Client: The target is a right-handed parallel beta-helix repeat-containing protein from Rhizobiaceae.

Target sequence: MTITENGTVIDGMIINGPLRVMADDVVIKNCEITFNSAWGVDAEGAKNITIQDSDIVGPGYSGDSNSAILGSGNFLRNDISKVQNGITLQGGASTVQGNYIHDLESSGSDPHYDGISVQGGQDGVLIEGNTILARDTSDIIINTDFGPVNDVRVTNN

Starting binder: MSEEEAKELVELLNGSNKNFGLALSSSEFGEIENVKIEKLGENEFIVTFSRISKTKDVKKTYKAKIQKVYVDDELKEIRLSFEEI

Predicted structure:
Amino acid sequence: MTITENGTVIDGMIINGPLRVMADDVVIKNCEITFNSAWGVDAEGAKNITIQDSDIVGPGYSGDSNSAILGSGNFLRNDISKVQNGITLQGGASTVQGNYIHDLESSGSDPHYDGISVQGGQDGVLIEGNTILARDTSDIIINTDFGPVNDVRVTNN
Amino acid sequence: MSEEEAKELVELLNGSNKNFGLALSSSEFGEIENVKIEKLGENEFIVTFSRISKTKDVKKTYKAKIQKVYVDDELKEIRLSFEEI
Repeated sequence: MTITENGTVIDGMIINGPLRVMADDVVIKNCEITFNSAWGVDAEGAKNITIQDSDIVGPGYSGDSNSAILGSGNFLRNDISKVQNGITLQGGASTVQGNYIHDLESSGSDPHYDGISVQGGQDGVLIEGNTILARDTSDIIINTDFGPVNDVRVTNN
Repeated sequence: MSEEEAKELVELLNGSNKNFGLALSSSEFGEIENVKIEKLGENEFIVTFSRISKTKDVKKTYKAKIQKVYVDDELKEIRLSFEEI
């Protein structure tokens, strides 16, 4: 499923992913999203996306790396499970708040599990009030390989 | 600055801070080296450090600004910026 119209609102749907967002100001709320791909919601390049109050369920164990969400925006109160990685932030500004990220799974190609990963090039990242049940790795990774990171705030509960 | 504060900052930058489940990570660069810490205020620090590329023998130097925020003597938030210098 691909969203191409700015300001689209997806509310209360059951979606067989991946969901690709190629538009700005998109709101996804109260949805149940399942996927068996590299990304559950691929919002790379999309501005001001909001994903809230939604269940995102991955494929479980996979031979390849996966993540429930890719992009920057507002990721609020989601229940994310059966993924290798929860939320992968790239560029822009993001608020990651109130999410429940659990049942993280290994991949055959990448033994790391990240609840929230901050890739370089961000300015203004708030990570607050999330519950992350990581087994053997860090809950929150800040990657130094891809440029500066400015104003990352990580709040404990 | 106490030794405990300095240790916590190094642990954060080196991927071993346990209080927030937070880690700084690099796939291309090795351990931090040449760490210098400057305390700007009670809970505000500048940390300068370097890393050497695992594959190209290239050294990069970074400046991180770290601020700790306490509520009722409990550490509630870490604010972090970094850049290559």

Consultant: All structures and mutation effects discussed here come from computer prediction, not measurement.

Client: What does L80H do to the binder?

Consultant: L80, in strand 5, makes a backbone hydrogen bond with the target's V152. Computed binding goes down, and the mutant has no reliable placement. Polar histidine probably suits the hydrophobic surroundings poorly.

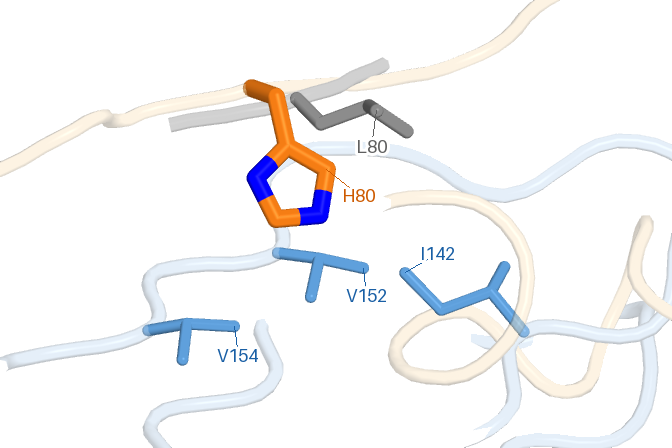
L80H overlaid on the baseline pose near I142, V152 and V154, with the old side chain gray, the new orange and target residues blue. Each close-up shows one of several predicted models, with close polar atoms joined by dashes; the text follows the consensus of the predictions, so the two can differ.

Client: And S81G?

Consultant: S81 hydrogen-bonds to the backbone of the target's D151. Computed binding holds about level, so the baseline stays. Glycine only grazes V149, N150 and D151, while the binder's F82 gains contact with I142. The serine's bond seems dispensable.

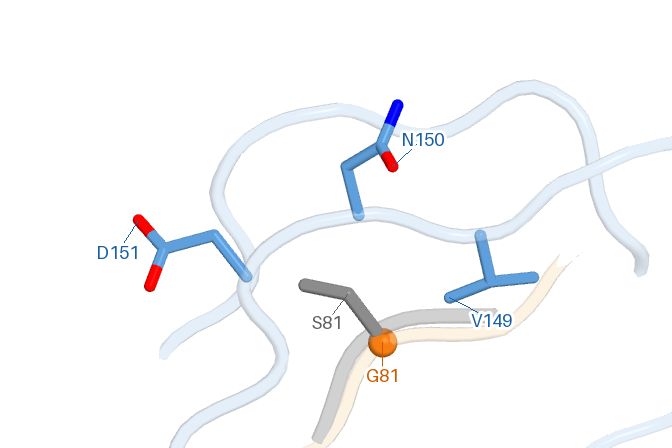
S81G beside the target's V149, N150 and D151.

Client: What about R79E+S81Y?

Consultant: R79 lies against the target's R153 despite their like charges, and S81 bonds to D151. Computed binding goes down, with no dependable pose. Offering R153 an opposite charge looks attractive, but the two mutations' effects cannot be separated.

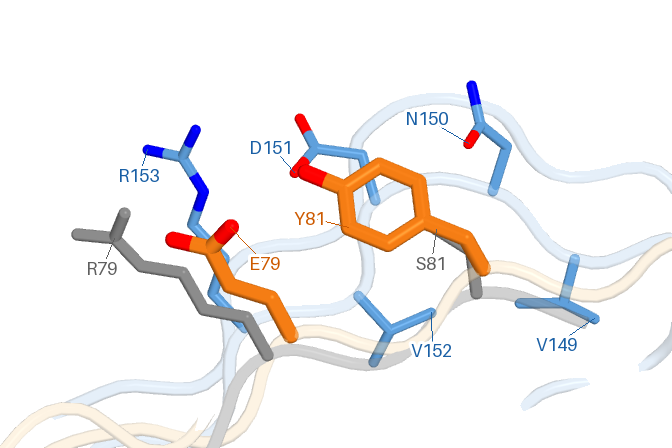
R79E+S81Y overlaid on the baseline pose, facing target residues V149 through R153.

Client: How does F29Y fare?

Consultant: F29 sits in a loop without steady target contact. Computed binding goes up sharply, making this the baseline. Y29 has no steady contact either, but the binder's L80 now nestles against I142 and V152, and F82 against I142, while S25 loses its contact with I141 and its bonds to T144. The effect may be indirect, through how the binder seats itself.

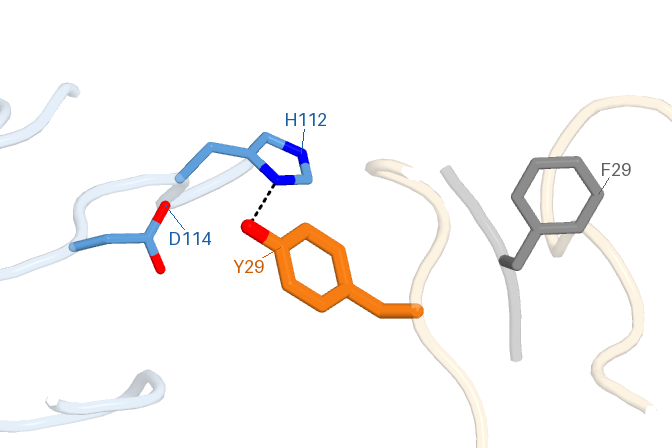
F29Y near the target's H112 and D114, with the old binder overlaid on the new pose.

Client: And Y29S, at the same position?

Consultant: Y29 makes no lasting contact with the target. With serine, computed binding goes down steeply and the pose becomes uncertain. Perhaps an aromatic ring supports the binder's loop, with tyrosine doing it better than phenylalanine.

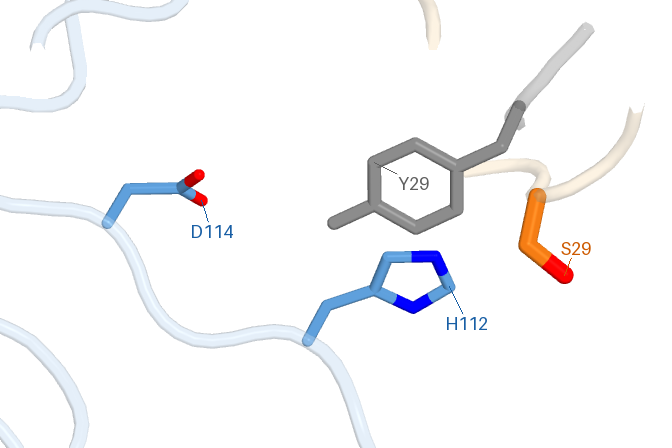
Y29S near the target's H112 and D114.

Client: What happens with N19D+E84S?

Consultant: N19 rests on the target's N156, and E84 brushes T144. The pair sends computed binding down. Both contacts persist, but the binder's E83 loses touch with P148. Neither mutation can be singled out.

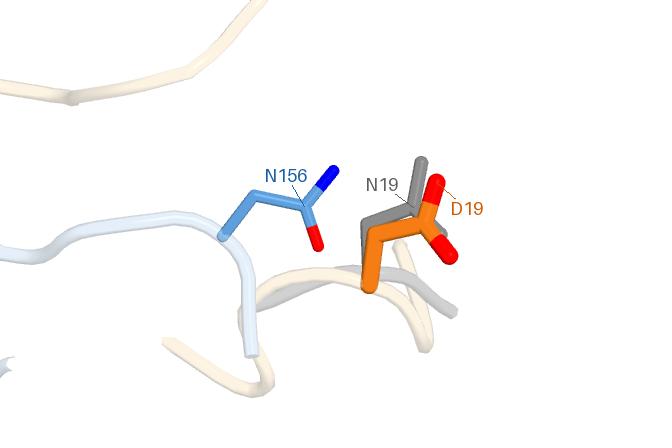
N19D beside the target's N156.

Client: And L80K+E84L?

Consultant: L80 contacts the target's I142 and V152, with backbone bonds to D151 and V152, while E84 just reaches T144. Computed binding goes far down, leaving no trustworthy pose. A charge in that hydrophobic patch is a likely cause, though E84L may contribute.

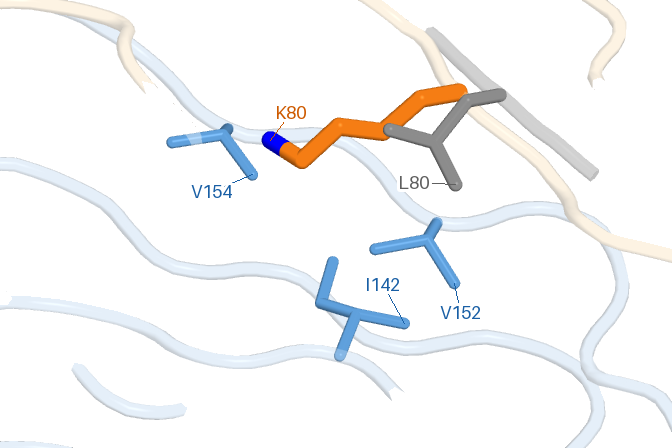
L80K overlaid on the baseline pose near the target's I142, V152 and V154.

Client: What about F20L+L75V?

Consultant: F20 spreads across the target's V154, T155 and N156, and L75 skims N156. Computed binding goes down a long way. L20 reaches only V154, and V75 has no steady contact. Elsewhere, the binder's R51 gains a hydrogen bond to T144, but L80 loses its side-chain contact with V152, F82 loses N143 and E83 loses P148. The smaller side chains probably cover too little surface, though their shares are unknown.

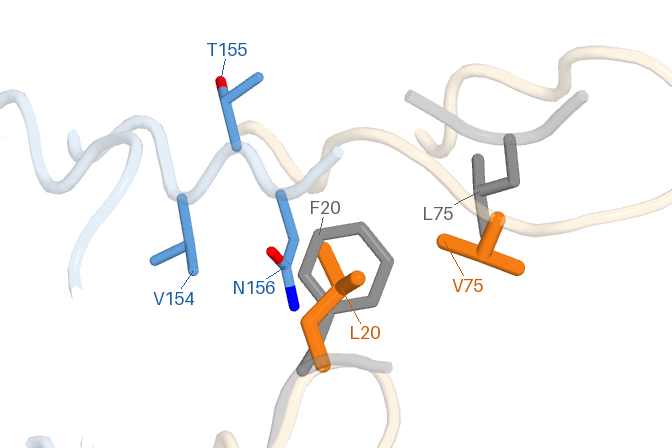
F20L+L75V facing the target's V154, T155 and N156.

Client: How about F45Y+F82L?

Consultant: F45, in strand 3, has no steady target contact. F82 lies against the target's I142, N143 and T144, with a backbone bond to V149. Computed binding goes up, and both mutations join the baseline. L82 keeps those contacts, Y45 gains none, and the binder's E77 loses a hydrogen bond to T155. The contacts explain neither the gain nor which mutation provides it.

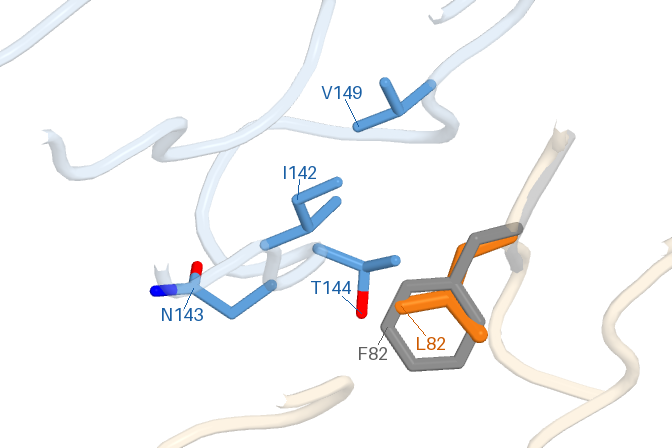
F82L beside the target's I142, N143, T144 and V149.

Client: What does L80R do?

Consultant: L80 still sits against the target's I142 and V152, with its backbone bonded to V152. Arginine takes computed binding down heavily, and no clear pose emerges. Together with histidine and lysine, this suggests the site wants a nonpolar side chain.

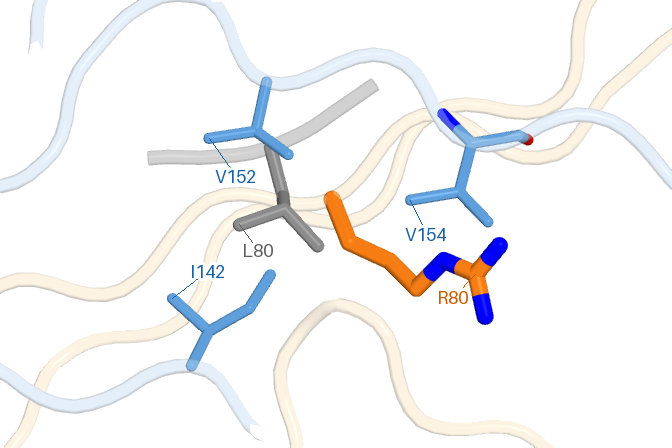
L80R overlaid on the baseline pose near the target's I142, V152 and V154.

Client: And N19T+Y62H?

Consultant: N19 leans on the target's N156, and Y62, in strand 4, faintly touches T144. Computed binding goes down severely, without a reliable placement. Both mutants altering N19 have lost ground, but each carries another mutation, so its role remains uncertain.

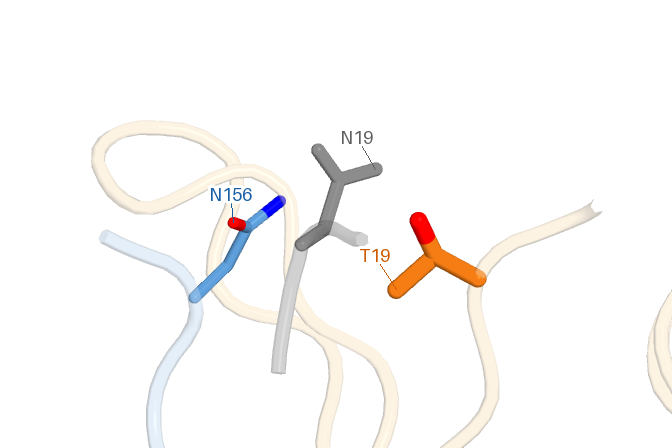
N19T overlaid on the baseline pose beside the target's N156.

Client: What about S27T?

Consultant: S27, in a loop, grazes the target's H112. Computed binding is essentially unchanged, so serine stays. Threonine makes no steady contact, suggesting that this light touch matters little.

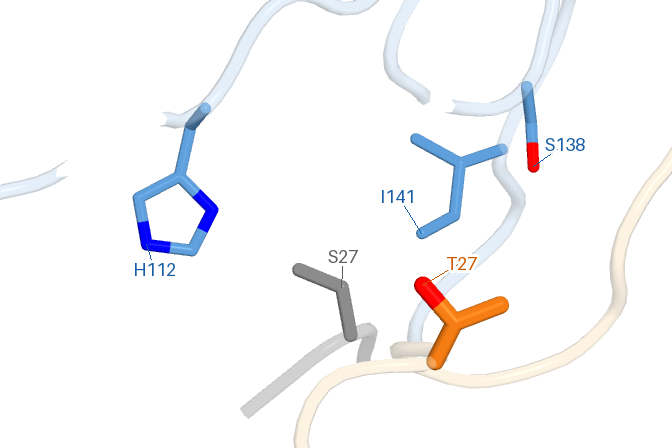
S27T near the target's H112, S138 and I141.

Client: And A23S?

Consultant: A23, in strand 1, forms backbone bonds with the target's I140 and I142. Down goes computed binding. Serine keeps those bonds and adds one to S138, and the binder's L80 and S81 gain bonds to the backbone of D151. Partly burying a hydroxyl may cost more than the extra bonds repay.

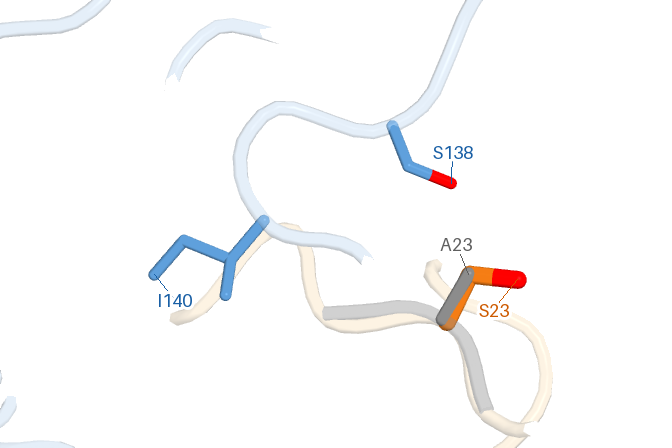
A23S beside the target's S138 and I140.

Client: How does L24Y fare?

Consultant: L24, also in strand 1, presses against the target's I142. With tyrosine, computed binding goes down. The contact survives, so the cause is unclear, although a bulkier ring with a hydroxyl may fit less well.

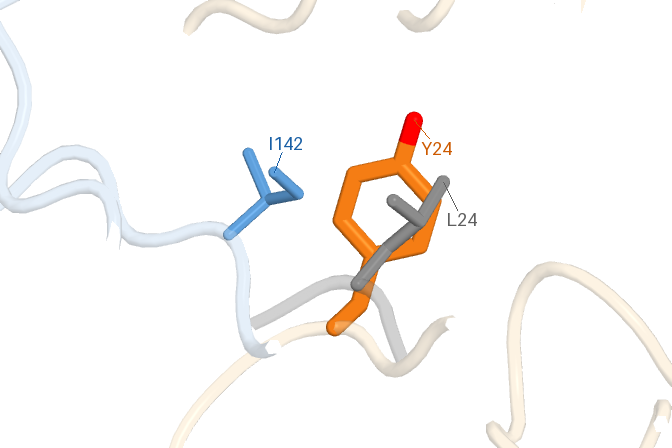
L24Y beside the target's I142.

Client: What happens with R79I+L82F?

Consultant: R79 lies along the target's R153. L82 touches I142, N143 and T144 and bonds to V149 through its backbone. Computed binding goes down markedly, and the pose is unresolved. Phenylalanine held that position in earlier, well-placed designs, which casts suspicion on R79I.

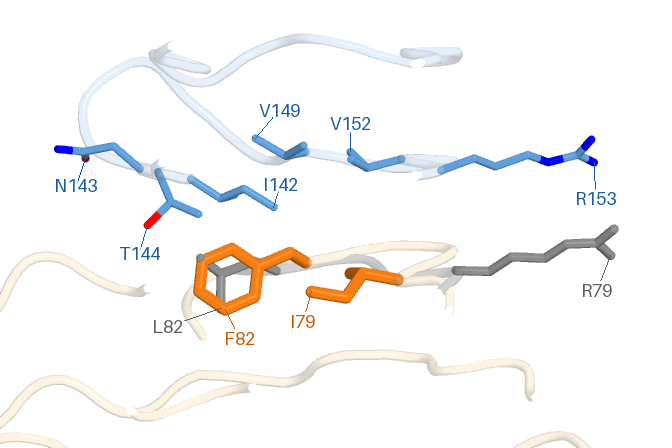
R79I+L82F near the target's I142, N143, T144, V149, V152 and R153.

Client: And R79I alone?

Consultant: This replaces only the arginine resting on the target's R153. Computed binding again goes far down with no credible pose, so R79I is enough to cause a large loss. Neither mutant with isoleucine nor the one with glutamate benefits from removing the like charge. Arginine's long side chain may pack usefully against R153 or support the binder's own fold.

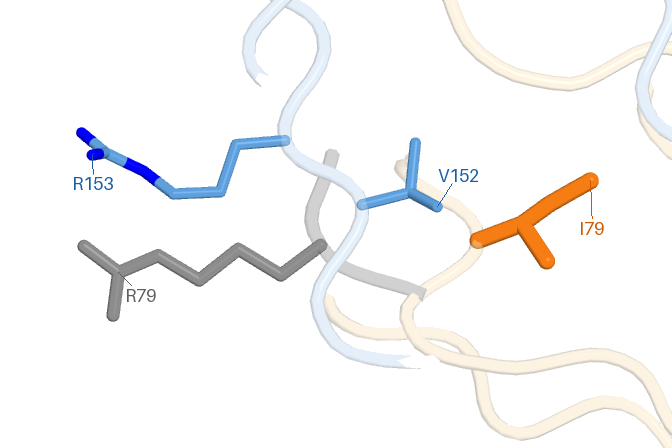
R79I overlaid on the baseline pose near the target's V152 and R153.

Client: What about S25G?

Consultant: S25, in the loop after strand 1, makes a backbone bond with the target's I142. Computed binding goes up, and the mutant becomes the baseline. Glycine keeps the same bond, so contacts offer no explanation. Its flexibility may ease the turn out of the strand.

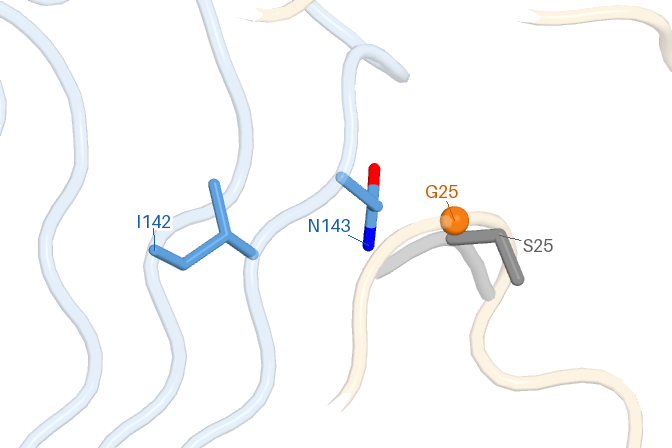
S25G beside the target's I142 and N143.

Client: Which design comes out best overall?

Consultant: The one carrying S25G+F29Y+F45Y+F82L. Its computed binding is far above the start's, and its interface is confidently predicted.

Final binder: MSEEEAKELVELLNGSNKNFGLALGSSEYGEIENVKIEKLGENEYIVTFSRISKTKDVKKTYKAKIQKVYVDDELKEIRLSLEEI

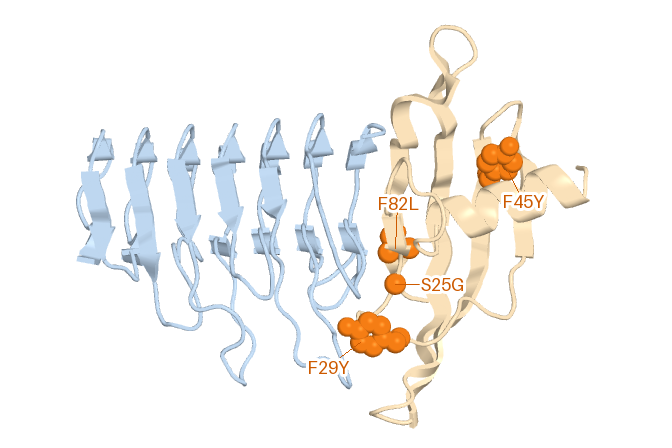
The final complex, with the target pale blue, the binder pale orange and side chains that differ from the start as orange spheres.

Client: So what does this target want from a binder?

Consultant: The predictions favor backbone pairing along two stretches of the target. The binder's G21, A23 and G25 pair with D139, I140 and I142, while K76, I78, L80 and L82 pair with N156, V154, V152 and V149.

Around the target's I142, they favor hydrophobic side chains: leucines at binder positions 22, 24, 80 and 82. They also favor keeping F20 across V154 through N156, and both E77 and R79 against R153, where E77 forms a salt bridge. Alanine suits position 23, glycine 25, and tyrosine 29, despite its lack of steady contact. Y45 and L82 are supported only as a pair, and positions 27 and 81 tolerate the small substitutions tried.

They disfavor polar or charged residues at 80, serine at 23 or 29, tyrosine at 24 and isoleucine at 79. An added hydrogen bond or a removed like charge does not by itself promise better predicted binding.